# Refining a minibinder against AcuB, one step at a time

A phenylalanine on a helix near the end of the target chain offers a binder a broad, greasy, aromatic face, with acidic side chains not far away. The target is the acetoin utilization protein AcuB from unclassified Clostridia, and the binder is an 81-residue minibinder. Every structure and every verdict on binding here is computed, not measured in a laboratory.

Target sequence: MKVIYNIICGRNCLGFRGGLENMLVRDIMTKNVITASPNNTVLDALKIVKIHKIRHLPIVDGETLVGIVSDRDLRSVSPSILASMDIDILEKTLVKDIMIKDVITISPNESVEEAARLLYKHKIGCLPVIENDKLVGIVTDGDILYCFVEKYHIDADDVL

Starting design: EEDFDEDFDRETLLRALAEMAEDNPLFRFFYRLFKAFFRKAGDFSERDLRIMWFAAQAFANNEYDEDDLRDFLERVRERQQ

Structure prediction before any mutation:
């Protein structure tokens, strides 16, 4: 089964009139963000991303965003070039030891255009959404594409 | 990285996507997506096209492949029913 990355689009994109040019991040972001702790093991985080079928996992300490990991980052801990799959290393490695700490984020009050620009500029697929120093959402390249297809009524059969 | 804010030209954009598709098959789906968008051309904004271009480029730069995009679009189709 192919994992569909964060198909939970912000519910407002289908009801919002006009094009994407007038939409804000808050209009398309996923609000119920799945997160992990920096003190979780890599194995814990792998289970979370598998169960919830997500590719990016924000890392919070309390309510504060402290990092982010991807499914790819987590899987890269095992296997290594010279070792078979090793459950012990996954259990001994903490998320804080591998997470990206300099996280590019965005405000819910920013435009969807700015979100798309940051995703492209920084070659990332996910922007945690921060308001008042708290993680309030997540927006992805897939979320933006989904909203575009829906708002312009593009027939999926014409692209497939 | 080229600045998309220069002159916009549908034909030039589609040609660029077709050329990118030679190196990355995912751009074949984006070529079709943009072409379908242009069939509705009288109603698009330049900012919307820029937004979609950046999102498509970001999608192609990440771990997604052609099958991931196909699965995404098939779920969109199911919701359109």
């Amino acid at each position: 089964m192919k994992v569909i990355y964060n198909i939970i689009c912000g519910r407002n994109c289908l009801g919002f009139r006009g094009g994407l040019e007038n939409m804000l991040v808050r209009d398309i972001m996923t609000k119920n963000v799945i997160t992990a702790s920096p003190n979780n093991t890599v194995l814990d985080a792998l289970k979370i991303v598998k169960i919830h079928k997500i590719r990016h996992l924000p890392i919070v300490d309390g309510e504060t965003l402290v990092g982010i990991v991807s499914d790819r980052d987590l899987r890269s801990v095992s296997p290594s070039i010279l070792a078979s799959m090793d459950i012990d290393i996954l259990e001994k490695t903490l998320v804080k030891d591998i997470m990206i700490k300099d996280v590019i984020t965005i405000s819910p009050n920013e435009s969807v255009e700015e979100a798309a620009r940051l995703l492209y500029k920084h070659k990332i697929g996910c922007l945690p959404v921060i308001e008042n120093d708290k993680l309030v959402g997540i927006v992805t390249d897939g979320d933006i594409l989904y909203c575009f297809v829906e708002k312009y009524h593009i027939d999926a059969d014409d692209v497939l | 990285e080229e600045d998309f804010d220069e002159d916009f030209d549908r034909e030039t954009l589609l040609r660029a996507l077709a050329e990118m598709a030679e190196d990355n098959p995912l751009f074949r789906f984006f070529y079709r997506l943009f072409k379908a968008f242009f069939r509705k051309a009288g109603d698009f904004s330049e900012r919307d096209l820029r937004i979609m271009w950046f999102a498509a480029q970001a999608f192609a730069n990440n771990e997604y492949d052609e099958d991931d995009l196909r699965d995404f679009l098939e779920r969109v189709r199911e919701r359109q029913q």

That phenylalanine is the target's Phe148. In the starting model, the binder's Phe37 and Met52 pack on it. Nearby, the binder's Arg47 and Arg50 form salt bridges with the target's Glu113, and its Phe72 lies against the target's Leu145 and Tyr146. Each step below mutates the working design, meaning the best design so far.

## Step 1: glutamine in place of Asn62, glutamate in place of Asp67

For this binder, the pair of mutations is predicted to be binding-neutral, so the starting design remains the working design. Asn62, on helix 3, hydrogen-bonds to the backbone of the target's Ile124. Gln62 bonds instead to the backbone of Lys123 and still packs on Ile124. Asp67 hardly meets the target, and Glu67 makes no steady contact. One polar contact replaces another, which probably explains the even result.

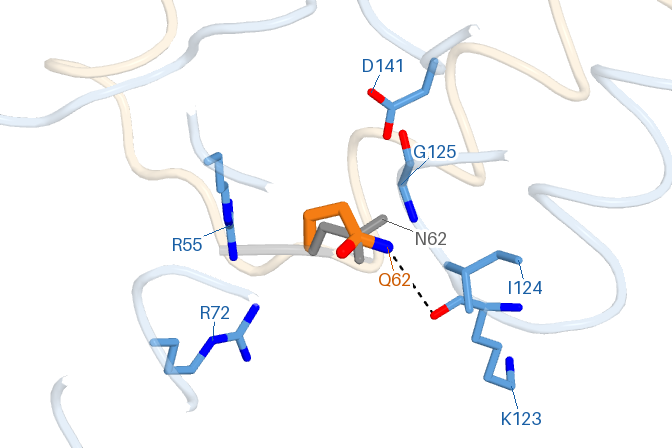
Glutamine in place of the binder's Asn62, with the old side chain in gray, the new one in orange and target residues, including Lys123, Ile124 and Asp141, in blue. These views use one predicted model apiece and draw its polar contacts as dashes; a bond that most other predictions lack is treated as absent in the text.

## Step 2: glutamate in place of Asp68

If glutamate is introduced in place of Asp68, the predicted verdict for binding is impairment, and the working design is unchanged. Asp68, on helix 4, forms a salt bridge with the target's Arg55. Glu68 keeps that bridge and also packs on Arg55. The charge is the same and the contact is no poorer, so the local contacts do not explain the loss.

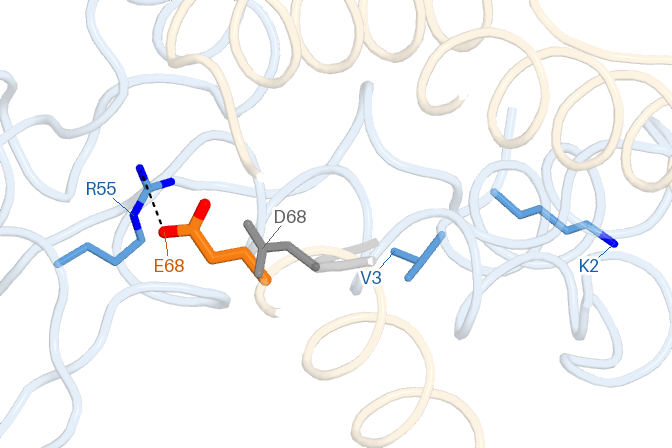
Glutamate in place of the binder's Asp68, beside the target's Lys2, Val3 and Arg55.

## Step 3: leucine in place of Ala55

On helix 3, facing the target's Ile144 and Leu145, leucine in place of Ala55 is predicted to strengthen binding. The mutation is carried forward. Ala55 already packs on those two residues, and Leu55 keeps both while reaching the target's Asp141. The likely reason is size: a larger apolar side chain covers more of an apolar surface.

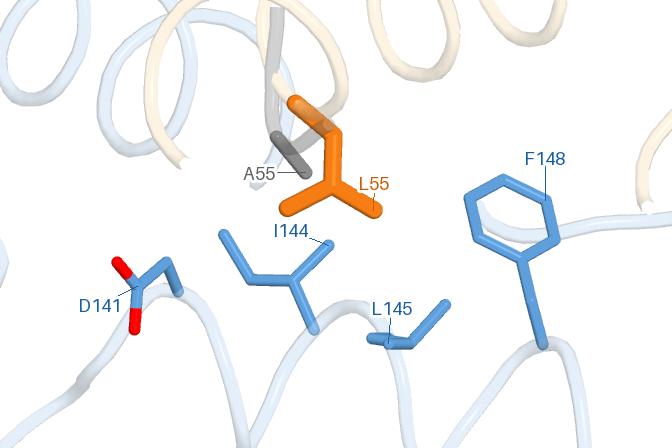
Leucine in place of the binder's Ala55, beside the target's Asp141, Ile144, Leu145 and Phe148.

## Step 4: proline in place of Ile51, glutamine in place of Met52

After these two mutations, the binder is predicted to hold the target more loosely than the working design does, so neither is kept. Ile51 packs on the target's Leu20, Val112, Glu113 and Phe148, whereas Pro51 keeps only Glu113. Gln52 still packs on Phe148, as Met52 does, but with a polar side chain. Lost apolar contact is a plausible cause, though the pair does not show which mutation matters more.

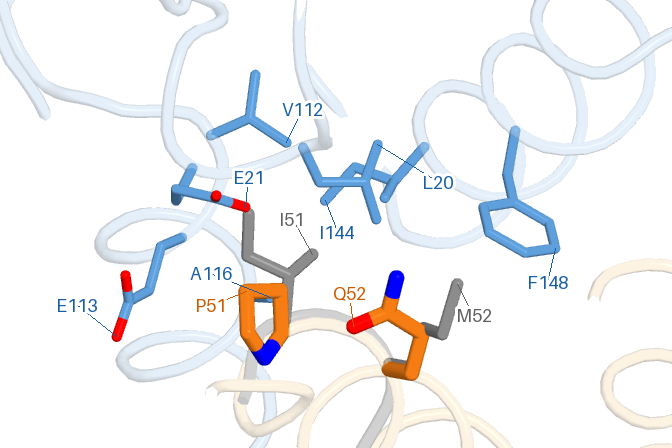
Proline in place of the binder's Ile51 and glutamine in place of Met52, near the target's Leu20, Val112, Glu113 and Phe148.

## Step 5: glutamate in place of Asp68, with Leu55 present

Looking at glutamate in place of Asp68 again, now beside Leu55, the predicted binding verdict is neutral, and Asp68 stays. In this background Asp68 packs on the target's Lys2, while Glu68 only grazes Met1 and Lys2. The same mutation was unfavorable in Step 2, so its effect seems to depend on the surrounding design. Little contact is at stake here, which may be why little changes.

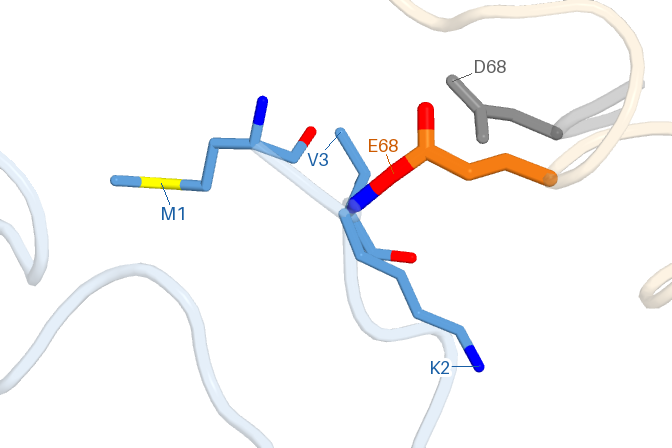
Glutamate in place of the binder's Asp68, beside the target's Met1, Lys2 and Val3.

## Step 6: tyrosine in place of Arg77

Tyrosine in place of Arg77, set against the target, has no predicted effect, and the working design stands. Arg77, on helix 4, forms salt bridges with the target's Asp155 and Asp157. Tyr77 gives these up and only skims His153, Ile154 and Asp155. The charge pairing is evidently not decisive in the prediction, perhaps because newly gained contacts elsewhere, such as the binder's Phe30 on the target's Leu145, compensate.

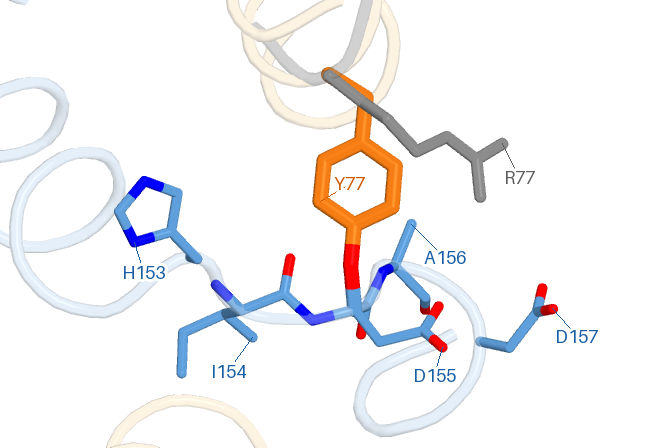
Tyrosine in place of the binder's Arg77, near the target's His153, Ile154, Asp155 and Asp157.

## Step 7: alanine in place of Phe44

For this binder, alanine in place of Phe44 is predicted to make no difference to binding, and Phe44 stays. This loop residue packs on the target's Tyr152, but Ala44 has no steady contact with the target. An aromatic pairing disappears without a predicted penalty, so this one probably contributes little.

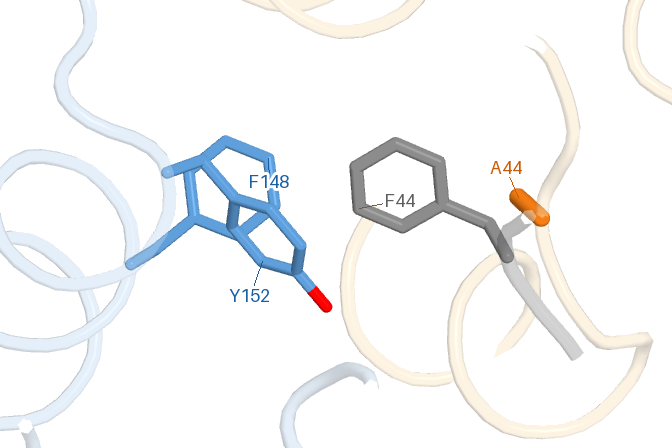
Alanine in place of the binder's Phe44, beside the target's Phe148 and Tyr152.

## Step 8: glutamine in place of Leu73, tryptophan in place of Val76

If both mutations are introduced on helix 4, the predicted verdict is impairment, and neither is carried forward. Leu73 packs on the target's Val149, Ala156 and Val159, while Gln73 packs only on Leu160. Trp76 loses Tyr146 but gains several contacts, among them Ile154 and Val159, and the whole pose shifts. The polar side chain at 73 is a reasonable suspect, but the pair cannot separate it from the bulk at 76.

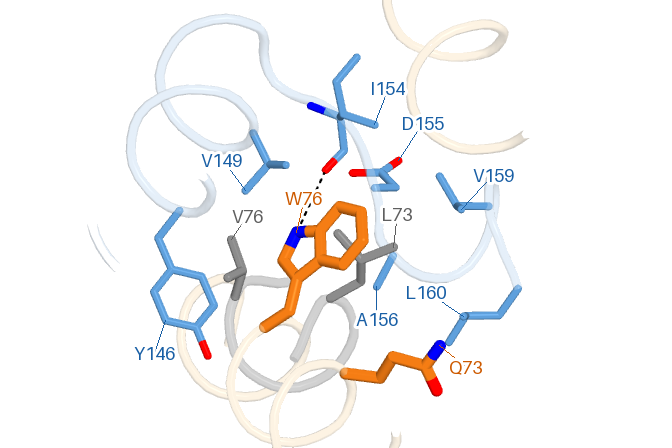
Glutamine in place of the binder's Leu73 and tryptophan in place of Val76, among target residues including Tyr146, Val149, Ala156 and Val159.

## Step 9: isoleucine in place of Met52, phenylalanine in place of Leu73

On helices 3 and 4, this pair of apolar exchanges in the binder is predicted to leave binding as it is, and the working design is unchanged. Ile52 packs on the target's Phe148 just as Met52 does. Phe73 keeps Val149 and Val159 and trades Ala156 for Leu160. Both positions stay apolar, which probably accounts for the tolerance.

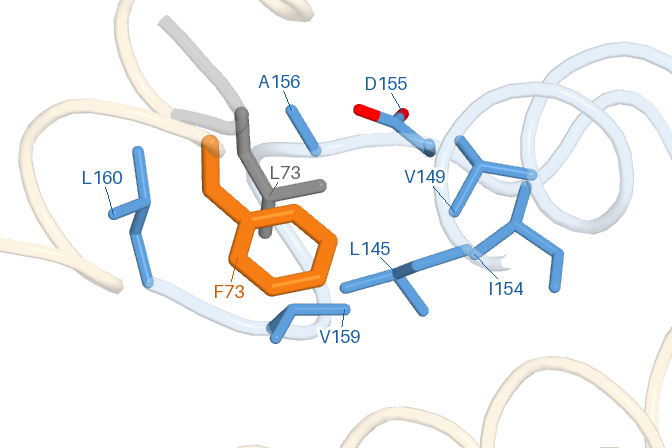
Phenylalanine in place of the binder's Leu73, near the target's Val149, Ala156, Val159 and Leu160.

## Step 10: methionine in place of Arg75, valine in place of Arg79

After these mutations, the binder is predicted to hold the target about as tightly as the working design does, and both arginines stay. Arg75 scarcely meets the target's Tyr5, and Arg79 scarcely meets Ile7. Met75 and Val79 both pack on Ile7. The added apolar contact is small, which may be why it brings no predicted gain.

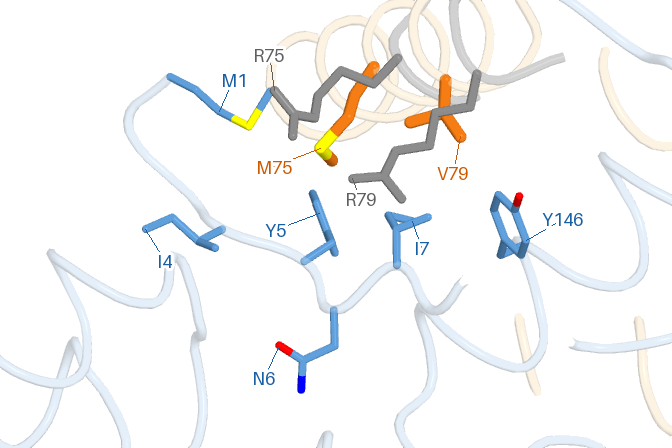
Methionine in place of the binder's Arg75 and valine in place of Arg79, near the target's Tyr5, Ile7 and Tyr146.

## Step 11: glutamine in place of Asn62, with Leu55 present

Looking at glutamine in place of Asn62, this time alone and beside Leu55, the predicted binding verdict is favorable. Gln62 joins Leu55 in the working design. Asn62 hydrogen-bonds to the backbone of the target's Ile124 and to Asp141; Gln62 bonds to the backbone of Lys123 and packs on Ile124. The binder's Asn61 also gains a hydrogen bond to the backbone of Tyr120. The longer side chain may simply suit this edge better. In Step 1 both the background and the accompanying mutation were different, so the neutral result there has no single explanation.

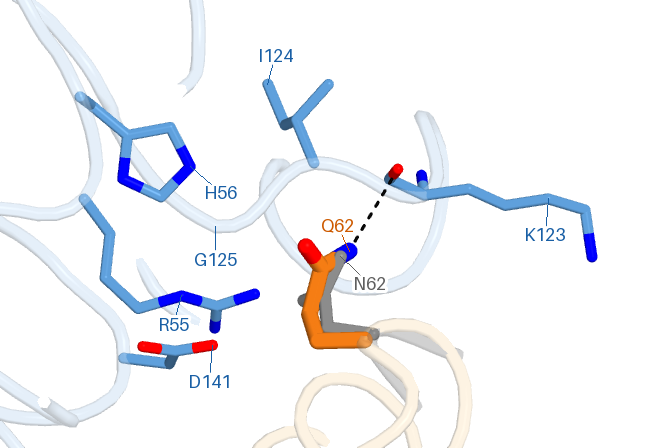
Glutamine in place of the binder's Asn62, beside target residues including Lys123, Ile124 and Asp141.

## Step 12: alanine in place of Phe37, tyrosine in place of Phe54

Alanine in place of Phe37 with tyrosine in place of Phe54, against the target: no predicted effect, and neither is kept. Phe37 packs on the target's Phe148, Val149, Tyr152 and Ile154; Ala37 retains only Phe148 and Ile154. Tyr54 keeps all of Phe54's contacts. The binder's Leu33 and Phe34 now pack on Phe148, which may make up for the smaller residue at 37.

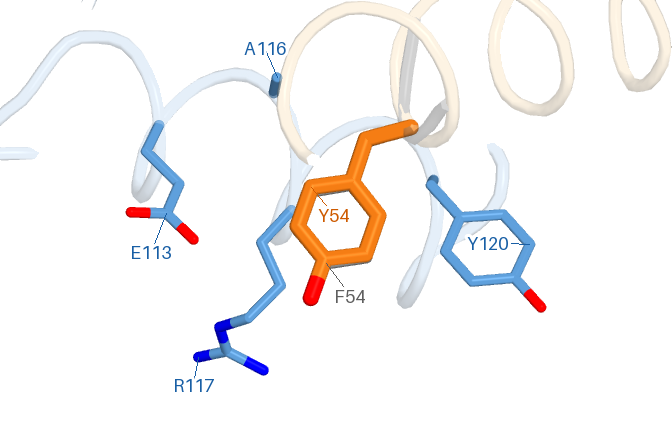
Tyrosine in place of the binder's Phe54, beside the target's Glu113, Ala116, Arg117 and Tyr120.

## Step 13: tyrosine in place of Phe54

For this binder, tyrosine in place of Phe54, now on its own, is predicted to be binding-neutral, and Phe54 stays. Both side chains pack on the target's Glu113, Ala116, Arg117 and Tyr120. The aromatic ring is preserved, which likely matters more than the added hydroxyl.

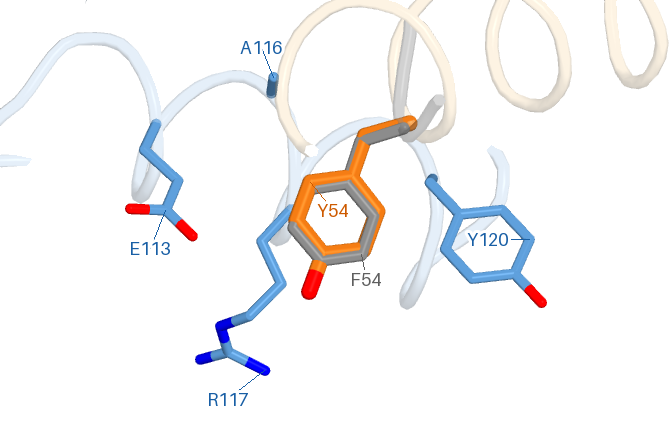
Tyrosine in place of the binder's Phe54 as a single mutation, with the target's Glu113, Ala116, Arg117 and Tyr120.

## Step 14: arginine in place of Lys40, phenylalanine in place of Gln62

If these two mutations are introduced, the predicted verdict for binding is impairment, and the working design keeps Lys40 and Gln62. Arg40 retains the salt bridge with the target's Asp158 and adds a hydrogen bond to the backbone of Tyr152. Phe62 packs on Ile124 and Gly125 but cannot replace Gln62's side-chain hydrogen bond to the backbone of Lys123. That lost polar contact is the likelier cause, though the mutations are not tested apart.

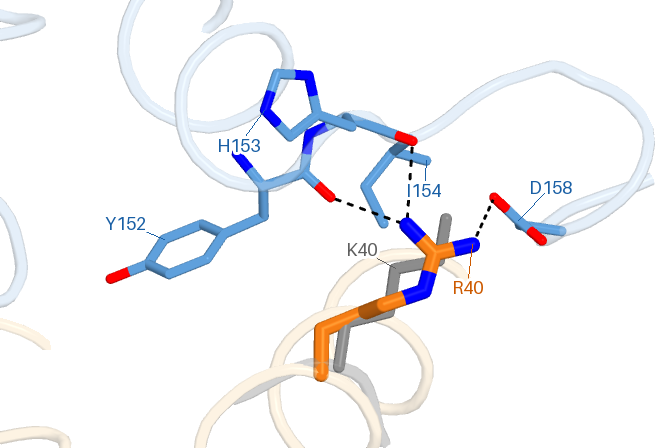
Arginine in place of the binder's Lys40, near the target's Tyr152, His153, Ile154 and Asp158.

## Step 15: lysine in place of Arg77

On helix 4, opposite the target's acidic Asp155 and Asp157, lysine in place of Arg77 is predicted to leave binding to the target as it is. Arg77 stays. It pairs with Asp157, whereas Lys77 pairs with Asp155, and both pack on Asp155. Positive charge is conserved, which fits the neutral verdict.

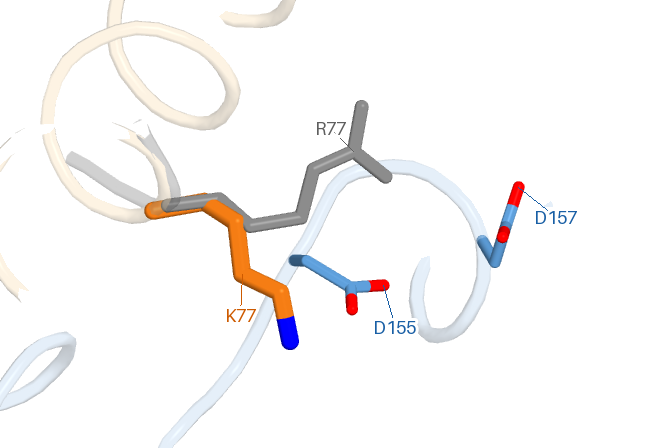
Lysine in place of the binder's Arg77, beside the target's Asp155 and Asp157.

## Step 16: alanine in place of Phe37, arginine in place of Gln80

After these mutations, the binder is predicted to hold the target more tightly than the working design does, and both are carried forward. Ala37 keeps contact with the target's Phe148 and Tyr152, while the binder's Leu33 and Phe34 move onto Phe148. Gln80 hydrogen-bonds to the target's Glu150. Arg80 forms a salt bridge with it and hydrogen-bonds to the backbone of Val149 and Ile154. Opposite charge at 80 is a plausible source of the gain, especially as Ala37 was part of a neutral pair in Step 12, but Arg80 is never tested alone.

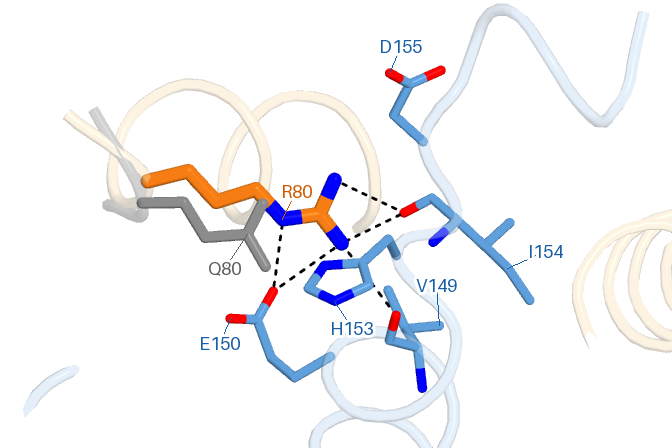
Arginine in place of the binder's Gln80, near the target's Val149, Glu150, His153 and Ile154.

## Step 17: tryptophan in place of Leu55, serine in place of Phe72

Looking at this pair, the predicted binding verdict is strongly unfavorable, and both mutations are dropped. Trp55 keeps Leu55's contacts and adds the target's Phe148. Phe72 packs on Ile4, Tyr5, Leu145 and Tyr146, but Ser72 barely reaches Leu145. Losing that large aromatic side chain is the likelier cause, although excess bulk at 55 cannot be ruled out.

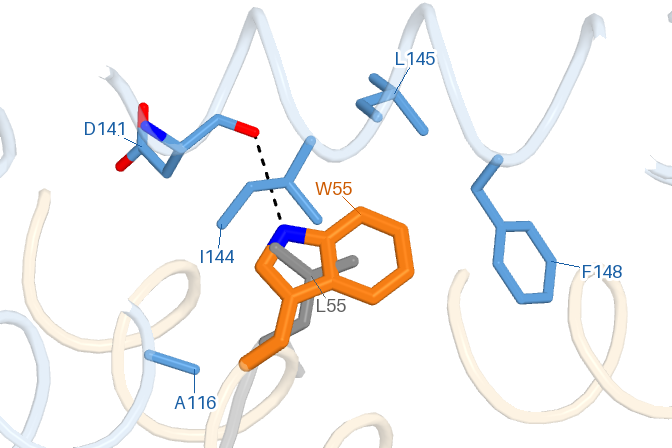
Tryptophan in place of the binder's Leu55, beside the target's Asp141, Ile144, Leu145 and Phe148.

## The final design

The best design is the one reached at Step 16. It differs from the start by Ala37, Leu55, Gln62 and Arg80, and it is predicted to bind far better, with a confidently modelled interface.

Final design: EEDFDEDFDRETLLRALAEMAEDNPLFRFFYRLFKAAFRKAGDFSERDLRIMWFLAQAFANQEYDEDDLRDFLERVRERRQ

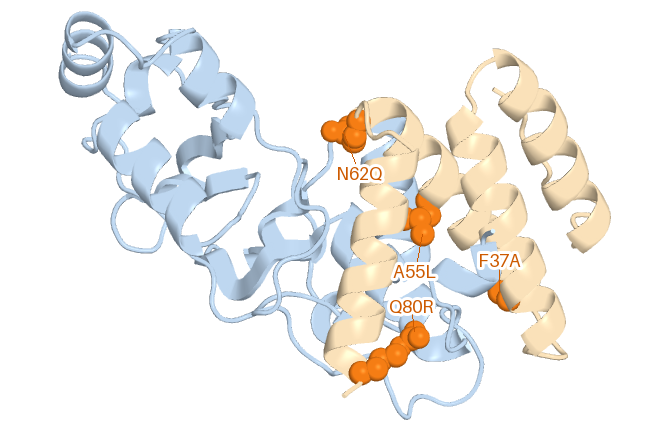
The whole final complex, with the target in pale blue, the binder in pale orange and the side chains that differ from the start as orange spheres.

## What this target wants from a binder

The predictions favor an apolar core on the binder. Position 55 wants a medium-sized apolar side chain against the target's Ile144 and Leu145: leucine improves on alanine, while tryptophan appears only in a failed pair. Position 72 probably needs its large aromatic residue. Position 73 tolerates leucine or phenylalanine, and glutamine there is suspect. Position 52, against Phe148, accepts methionine or isoleucine, and position 54 accepts either phenylalanine or tyrosine. Alanine at 37 is acceptable when the binder's Leu33 and Phe34 cover Phe148.

Around this core, polar side chains should match what they face. Glutamine suits position 62, near the backbone of Lys123, though its benefit varies with the background. Arginine at 80 probably helps by meeting Glu150. Not every charge pair or aromatic contact pays, however: positions 77 and 44 can lose theirs at no predicted cost.

What to avoid, with the doubt that paired mutations leave, is proline or a polar residue at 51 and 52, a polar residue at 73, a small polar one at 72, and an apolar ring at 62.